# An antibody on the strand edge and helix of a DNA damage-inducible protein

The surface covered here, on a DNA damage-inducible protein from Enterobacteriaceae, combines an exposed β-strand, its adjoining loops and one face of a helix. Hydrophobic side chains lie between strand and helix, bordered by acidic ones. All structures and binding effects described are computed, and none has been measured.

Target: MRINITLDKEQKIGQQIVDAFQNELTRKVRCAFPTTRVTVKKGSVTGVELLGFDKESDREALDGILQEVWEDEGWR

Starting antibody Fv: VH: EVQLVESGGGLVQPGGSLRLSCAASGFKIFIYAMHWVRQAPGKGLEWVASIFPMFDVISYADSVKGRFTISADTSKNTAYLQMNSLRAEDTAVYYCARGLEDSDNSLITNPNSPMAYWGQGTLVTVSS VL: DIQMTQSPSSLSASVGDRVTITCRASQSISSYLAWYQQKPGKAPKLLIYSASTLQSGVPSRFSGSRSGTDFTLTISSLQPEDFATYYCQQYYDTPFTFGQGTKVEIK

Folding the sequences together gives this model.
């Protein structure tokens, strides 16, 4: 199971913040999905990929975790 | 079940303002493209604005730039369209729509997506 | 801006007819094109995305194709419930423009 997030490289988010987000998201996701690999990068093709998550309830939970981590400022 | 419910439409005089709401249920809006599309009486569809909340990617049709503001409150799972300096030509049914995810054993979402789920619309009438 | 030129603007057809609606993009949009059906008083319904991929729950009599910047929606055997207005839309780049629509009417 994998989560890939590509941020717009035009965004003014420093690489240190991108790496911290990846680390915190990995920690939070693995509480529920222990083997998940998380990659956050900057690129030209922006989007969110949740790979290998078949259940709709798992996808909704991951969306909620993404929102919680992205909006939480405590890990930065 | 995915549902979108628009509200806030009504009658307003030219130069006035309205705020439309799109309350979403059955999914969280954070990683989906959310769109506003309008349809003047007897006319075709016109895209108005889009937001992808996670990336804060926002875009507007030229006809509404500077007058309309799209936003999302992810804690209320609701998208908004603030409409200022309204004109008679803004009279339309306003639909909220959610972008399609690619879901063949994977969820893939992005700002540029076709509109898979639609609300029933809310009527905005701008007249003296 | 990318213009979507849809034709015809209306057509009359009988149940069982093959119906073809075309949409031309003013520039390359790759395959980022969708087709919608709209009945009076109702929200649009997505039929086809990625030029040729049928949305879940849409009958197989609907199909889409691409040739360069020309896109076609085909209804192989028109049914009574298919009398509606059809729109194409590009989602390649903003503004996400719609065609002007094609009204399919009973003959």
């Amino acid at each position: 199971m994998r989560i890939n997030i590509t941020l717009d490289k035009e965004q003014k988010i420093g690489q240190q913040i991108v790496d911290a987000f990846q680390n915190e998201l990995t920690r939070k996701v693995r509480c529920a999905f222990p083997t998940t690999r998380v990659t956050v990068k900057k690129g030209s093709v922006t989007g969110v990929e949740l790979l290998g998550f078949d259940k709709e309830s798992d996808r909704e939970a991951l969306d909620g975790i993404l929102q919680e981590v992205w909006e939480d400022e405590g890990w930065r | 079940e995915v549902q979108l419910v628009e509200s806030g439409g009504g009658l307003v005089q030219p130069g006035g303002s309205l705020r439309l709401s799109c309350a979403a249920s059955g999914f969280k809006i954070f990683i989906y493209a959310m769109h506003w599309v309008r349809q003047a009486p007897g006319k075709g569809l016109e895209w108005v604005a889009s937001i992808f909340p996670m990336f804060d990617v926002i875009s507007y049709a030229d006809s509404v730039k500077g007058r309309f503001t799209i936003s999302a409150d992810t804690s209320k799972n609701t998208a908004y369209l603030q409409m200022n300096s309204l004109r008679a030509e803004d009279t339309a049914v306003y639909y909220c729509a959610r972008g399609l995810e690619d879901s063949d054993n994977s969820l893939i979402t992005n700002p540029n997506s076709p509109m898979a789920y639609w609300g029933q619309g809310t009527l905005v009438t701008v007249s003296s | 801006d990318i213009q979507m030129t849809q034709s015809p603007s209306s057509l009359s057809a009988s149940v069982g007819d093959r119906v073809t609606i075309t949409c031309r993009a003013s520039q390359s949009i790759s395959s980022y094109l969708a087709w919608y059906q709209q009945k009076p008083g109702k929200a649009p319904k997505l039929l086809i995305y990625s030029a040729s991929t049928l949305q879940s729950g849409v009958p197989s009599r609907f199909s889409g194709s691409r040739s360069g910047t020309d896109f076609t929606l085909t209804i192989s055997s028109l049914q009574p419930e298919d009398f509606a207005t059809y729109y194409c839309q590009q989602y390649y780049d903003t503004p996400f423009t719609f065609g002007q629509g094609t009204k399919v009417e009973i003959k």

Antibody residues carry H: or L: for the heavy or light chain and are numbered sequentially along each. Target residues have no prefix. Each design is made from, and compared with, the working design, the best so far.

## The strand and the helical face

With leucine in place of H:Ile108 and aspartate in place of H:Thr109, predicted binding is greatly reduced. In the starting CDR-H3, H:Ile108 rests against Glu49, while H:Thr109 pairs its backbone with that of Val48. The altered antibody cannot be placed reliably. An added carboxylate near Glu49 may be unfavorable, but either change could be responsible.

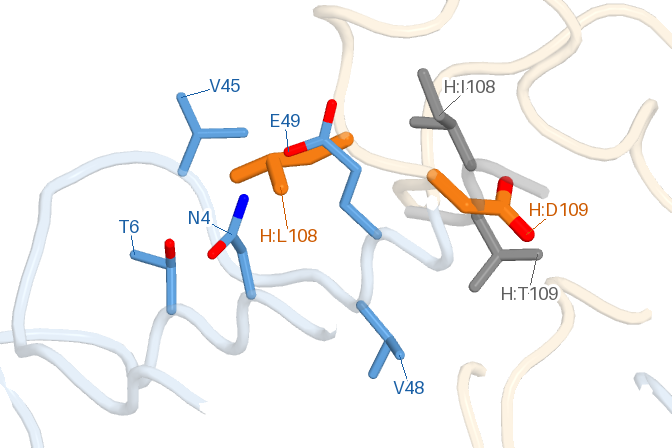
Leucine replaces H:Ile108 and aspartate replaces H:Thr109 near Val48 and Glu49, with old side chains gray, new ones orange and target residues blue. Only one of the repeated predictions is pictured each time, with dashes for its possible hydrogen bonds; the text follows the consensus of the predictions, so the two can differ.

Asparagine in place of H:Gly26, with leucine in place of H:Phe55, is predicted to weaken binding. The glycine only grazes Glu60, whereas the phenylalanine lies against Ile5, Leu7, Thr46 and Gly47. Losing the ring is a plausible cause, though the new complex is too uncertain to show it.

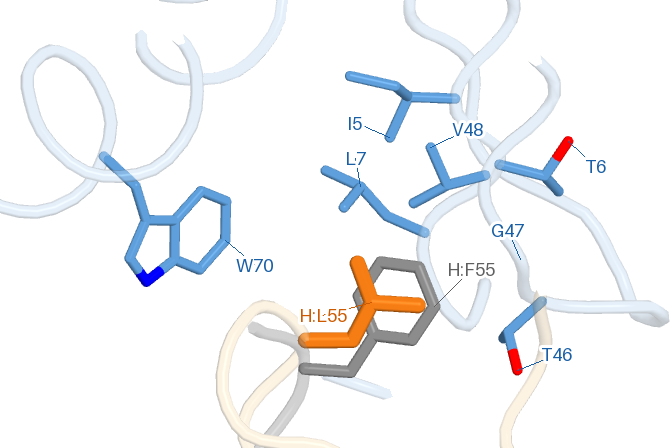
Leucine replaces H:Phe55 near Ile5, Leu7, Thr46 and Gly47.

Tyrosine in place of H:Asn110 lowers predicted affinity. The asparagine just brushes Thr46 and Gly47, and with no dependable model of the tyrosine, the contacts offer no explanation.

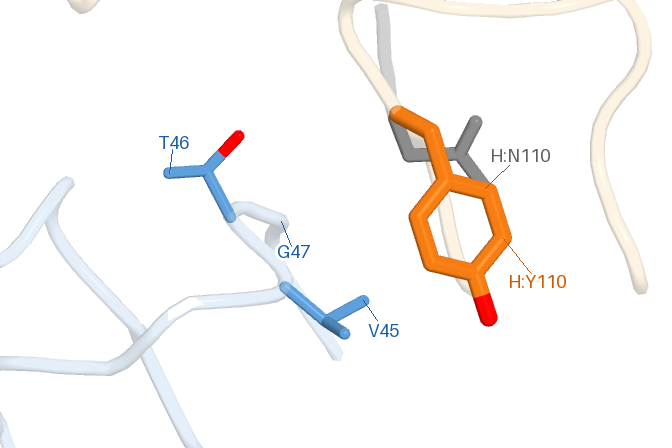
Tyrosine replaces H:Asn110 near Val45, Thr46 and Gly47.

A design with asparagine in place of H:Phe30 and valine in place of H:Ile31 scores far below the working design. The phenylalanine covers Leu66, Gln67 and Trp70 on the helix, and the isoleucine spans Val48, Asp63 and Leu66. No clear binding arrangement emerges, but both replacements are smaller and presumably bury less hydrophobic surface.

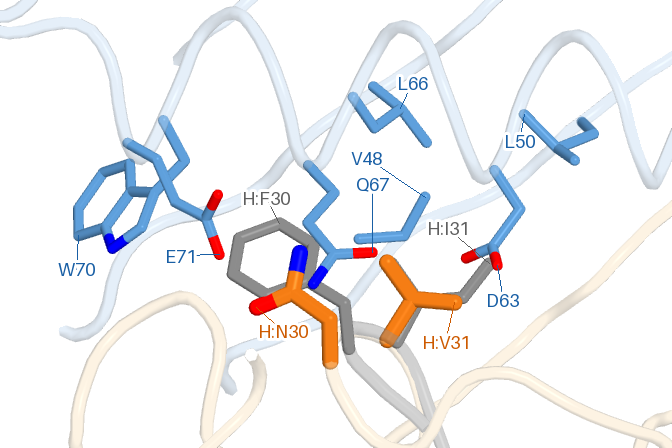
Asparagine replaces H:Phe30 and valine replaces H:Ile31 near Val48, Leu66, Gln67 and Trp70.

Alanine in place of H:Phe30, together with valine in place of H:Ile108, is expected to reduce affinity. This complex is also poorly defined. Shorter side chains probably give up packing on the helix and on Glu49, in unknown proportions.

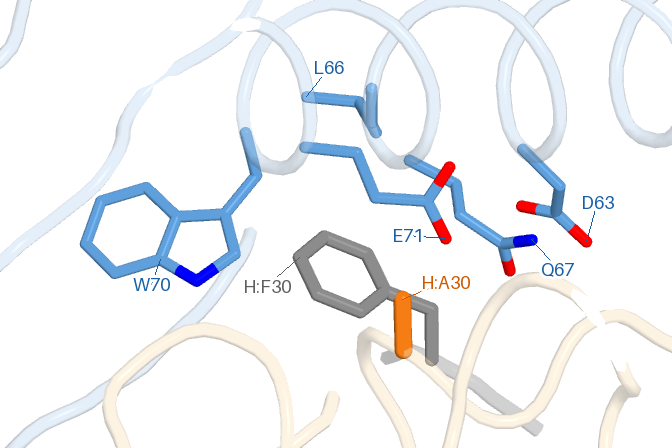
Alanine replaces H:Phe30 near Leu66, Gln67 and Trp70.

With serine in place of H:Lys28 and glutamate in place of H:Asp104, predicted affinity is much lower. The lysine lies along Asp63 and Gly64, while the aspartate has no lasting contact. Removing a positive charge from this acidic stretch may be costly, although there is no trustworthy structure to check.

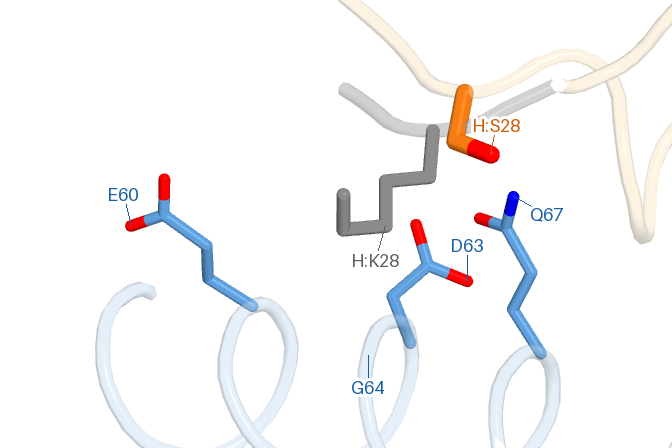
Serine replaces H:Lys28 near Glu60, Asp63 and Gly64.

## The Thr46 loop and the neighboring hydrophobic patch

Tyrosine in place of H:Asn110, now with glutamate in place of H:Pro111, improves predicted binding. Both original residues merely skim the target. The tyrosine lies over Val45 and Gly47 and hydrogen-bonds to Glu49, while the glutamate, despite the like charge of nearby Asp8, hydrogen-bonds to Thr46 through backbone and side chain.

Since tyrosine alone scores below the start, its usefulness appears to depend on its neighbor. Proline has no backbone NH, and replacing it may let the loop pair further along the target and seat the ring. Both changes are carried forward.

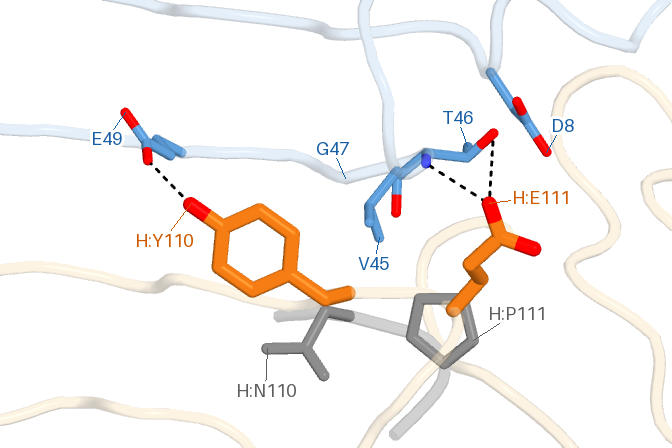
Tyrosine replaces H:Asn110 and glutamate replaces H:Pro111 near Asp8, Val45, Thr46, Gly47 and Glu49.

Leucine in place of H:Phe55, this time alone, reduces predicted binding. The ring now reaches Ile5, Leu7, Ile13, Phe21 and Trp70, of which leucine keeps only Leu7 and Trp70. This patch seems to need a broad side chain as well as a hydrophobic one.

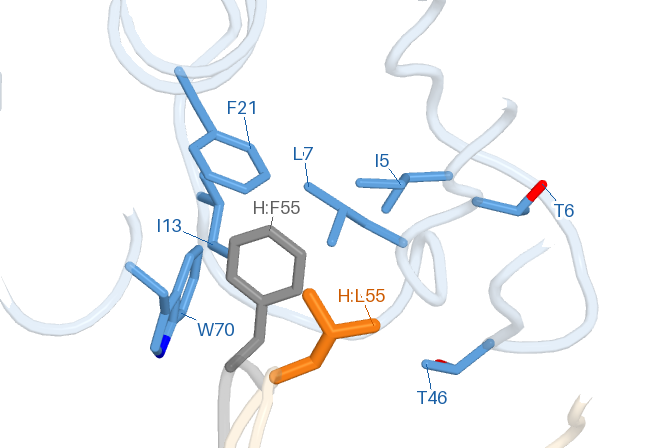
Leucine replaces H:Phe55 among Ile5, Leu7, Ile13, Phe21 and Trp70.

Histidine in place of H:Asp56 scores below the working design. The aspartate has no stable contact, and the histidine only grazes Gln11. Neighboring H:Val57 loses its packing on Gln11, a small shift that does not clearly explain the result.

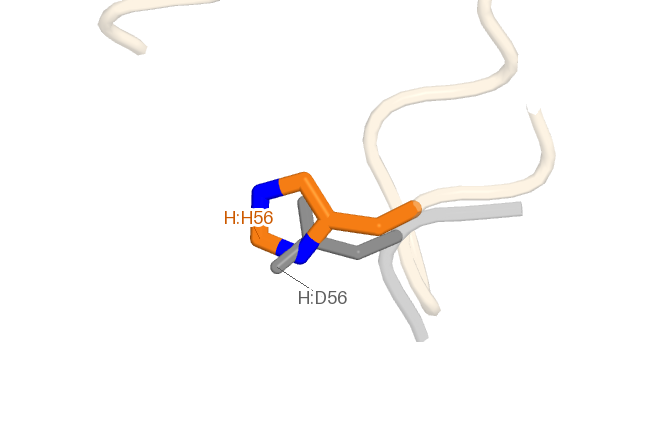
Histidine replaces H:Asp56, with no target residue close enough to be drawn.

Glycine in place of H:Ile108, with valine in place of H:Glu111, is predicted to weaken binding. Glycine gives up the isoleucine's packing on Glu49 and Leu51. Valine retains the backbone pairing with Thr46 but loses the other hydrogen bonds there and the contact with Val45. Relief from the charge of Asp8 apparently does not offset these combined losses.

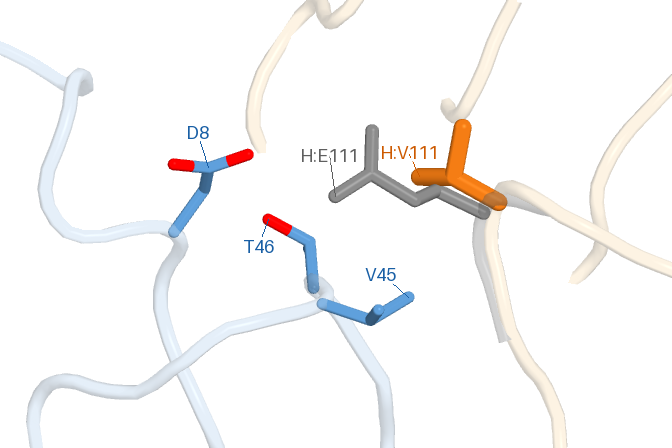
Valine replaces H:Glu111 near Asp8, Val45 and Thr46.

## CDR-H1 and the helix

With arginine in place of H:Lys28, predicted affinity is higher. Lysine touches only Asp63 in the working design, while arginine extends over Gly64 too. Its broad guanidinium group probably covers more of the helix while keeping a charge that suits the acidic surroundings. Arginine is retained.

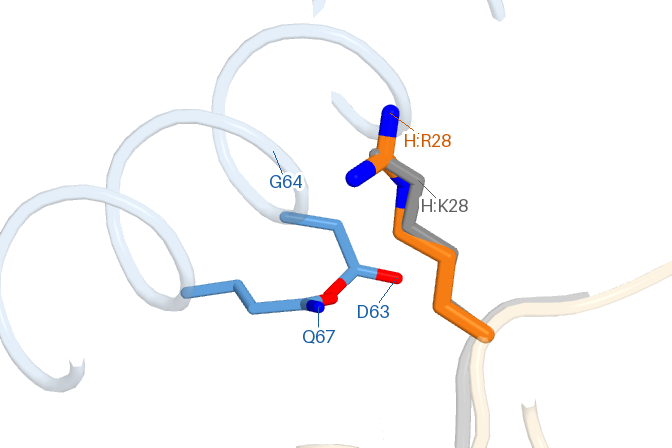
Arginine replaces H:Lys28 near Asp63, Gly64 and Gln67.

Valine in place of H:Ala33 is expected to reduce affinity sharply. Neither residue makes steady contact with the target, so the effect is probably indirect. CDR-H2 shifts, with H:Phe52 leaving Val48 for Gly47 and H:Phe55 leaving Phe21 and Trp70 for Thr46.

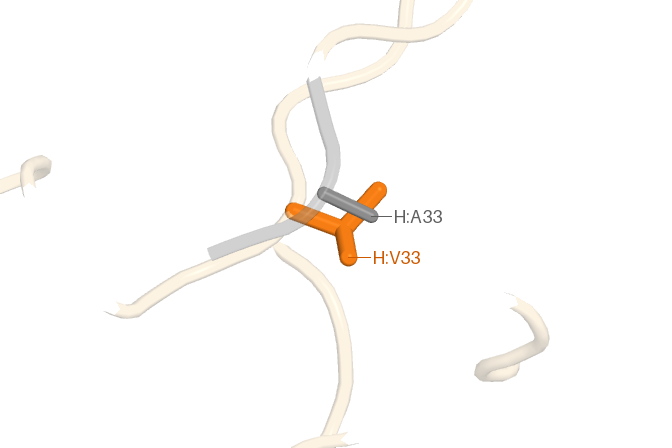
Valine replaces H:Ala33, with no target residue near enough to appear.

Tyrosine in place of H:Phe30, with tryptophan in place of H:Val57, leaves predicted binding essentially unchanged. Tyrosine gains a hydrogen bond to Glu71 but loses packing on Leu66 and Trp70, and H:Thr74 loses its own bond to Glu71. Tryptophan exchanges the valine's contacts with Gln11 and Thr46 for packing and a hydrogen bond at Asp8. Gains and losses may cancel, and neither change is kept.

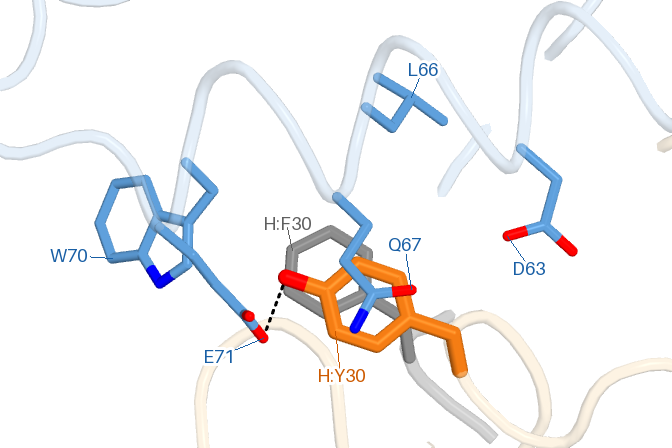
Tyrosine replaces H:Phe30 near Leu66, Gln67, Trp70 and Glu71.

## The strand edge and the loops around it

Glutamate in place of H:Ser106, with serine in place of H:Thr109, is predicted to strengthen binding. Glutamate keeps the packing on Leu51 but loses a hydrogen bond to the Gly52 backbone, and H:Ser109 preserves the pairing with Val48. These local contacts do not explain the gain. Elsewhere, H:Ile31 meets Leu66 and the H:Met54 backbone bonds to Trp70, so the antibody may settle differently. Both changes join the working design.

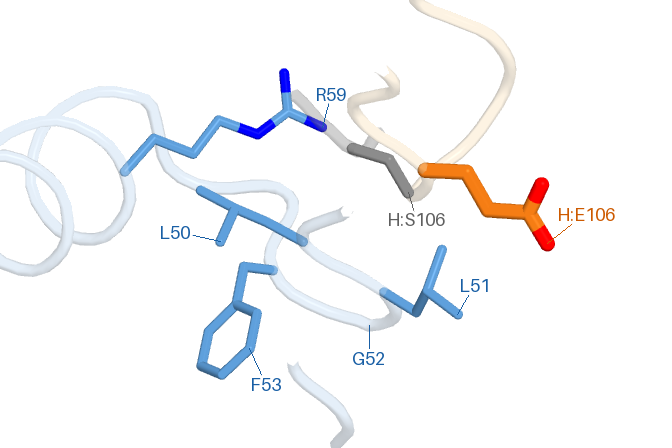
Glutamate replaces H:Ser106 near Leu50, Leu51 and Gly52.

Valine in place of H:Ala33, on this new background, is expected to enhance affinity and is kept. It still has no steady contact, but the H:Phe30 backbone gains a hydrogen bond to Asp63, and H:Phe55 gains packing on Gly47 and Val48, while some contacts with Phe21, Val45 and Thr46 lapse. Only H:106 and H:109 distinguish this design from the earlier valine design, suggesting that CDR-H3 determines how the extra bulk is accommodated.

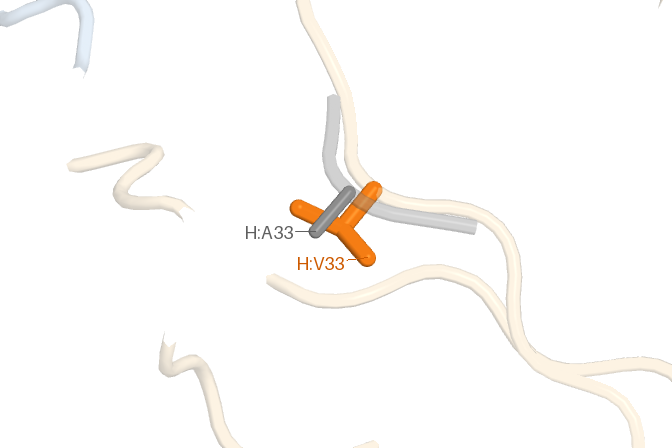
Valine replaces H:Ala33 in the updated working design, with no target residue within drawing range.

## The interface as a whole

The best design overall carries H:Arg28, H:Val33, H:Glu106, H:Ser109, H:Tyr110 and H:Glu111. It scores far above the start, and its interface, formed by the heavy chain, is predicted with confidence.

Final Fv: VH: EVQLVESGGGLVQPGGSLRLSCAASGFRIFIYVMHWVRQAPGKGLEWVASIFPMFDVISYADSVKGRFTISADTSKNTAYLQMNSLRAEDTAVYYCARGLEDSDNELISYENSPMAYWGQGTLVTVSS VL: DIQMTQSPSSLSASVGDRVTITCRASQSISSYLAWYQQKPGKAPKLLIYSASTLQSGVPSRFSGSRSGTDFTLTISSLQPEDFATYYCQQYYDTPFTFGQGTKVEIK

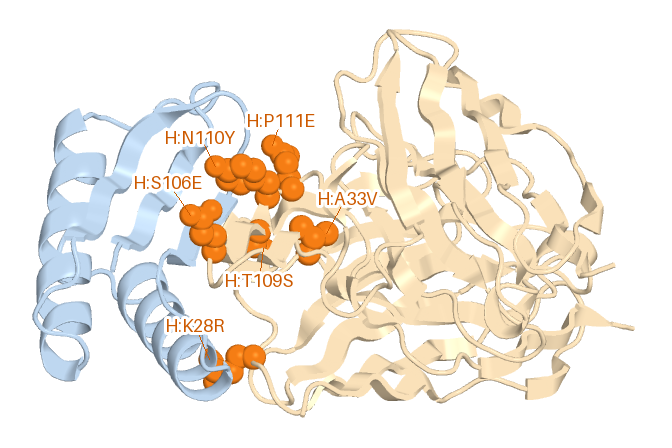
The final complex, with the target pale blue, the binder pale orange and side chains that differ from the start as orange spheres.

The predictions favor a CDR-H3 that pairs along the target's backbone, with H:105, H:107, H:109 and H:111 meeting Gly52, Leu50, Val48 and Thr46. Between these anchors, they favor isoleucine at H:108 and tyrosine at H:110 against Glu49, the tyrosine in company with glutamate at H:111. A small, neutral residue appears to suit H:109.

On the helix, they favor arginine at H:28, which in the final model forms a salt bridge with Asp63 and a hydrogen bond to Gln67. An aromatic ring at H:30 and isoleucine at H:31 cover the surface around Leu66, while phenylalanine at H:55 fills the patch by Leu7 and Trp70.

The predictions argue against shrinking these hydrophobic side chains, removing the positive charge at H:28 or placing aspartate at H:109, though much of that evidence comes from paired changes. They also caution against judging a residue in isolation, since H:Tyr110 and H:Val33 are each favored only with suitable changes elsewhere.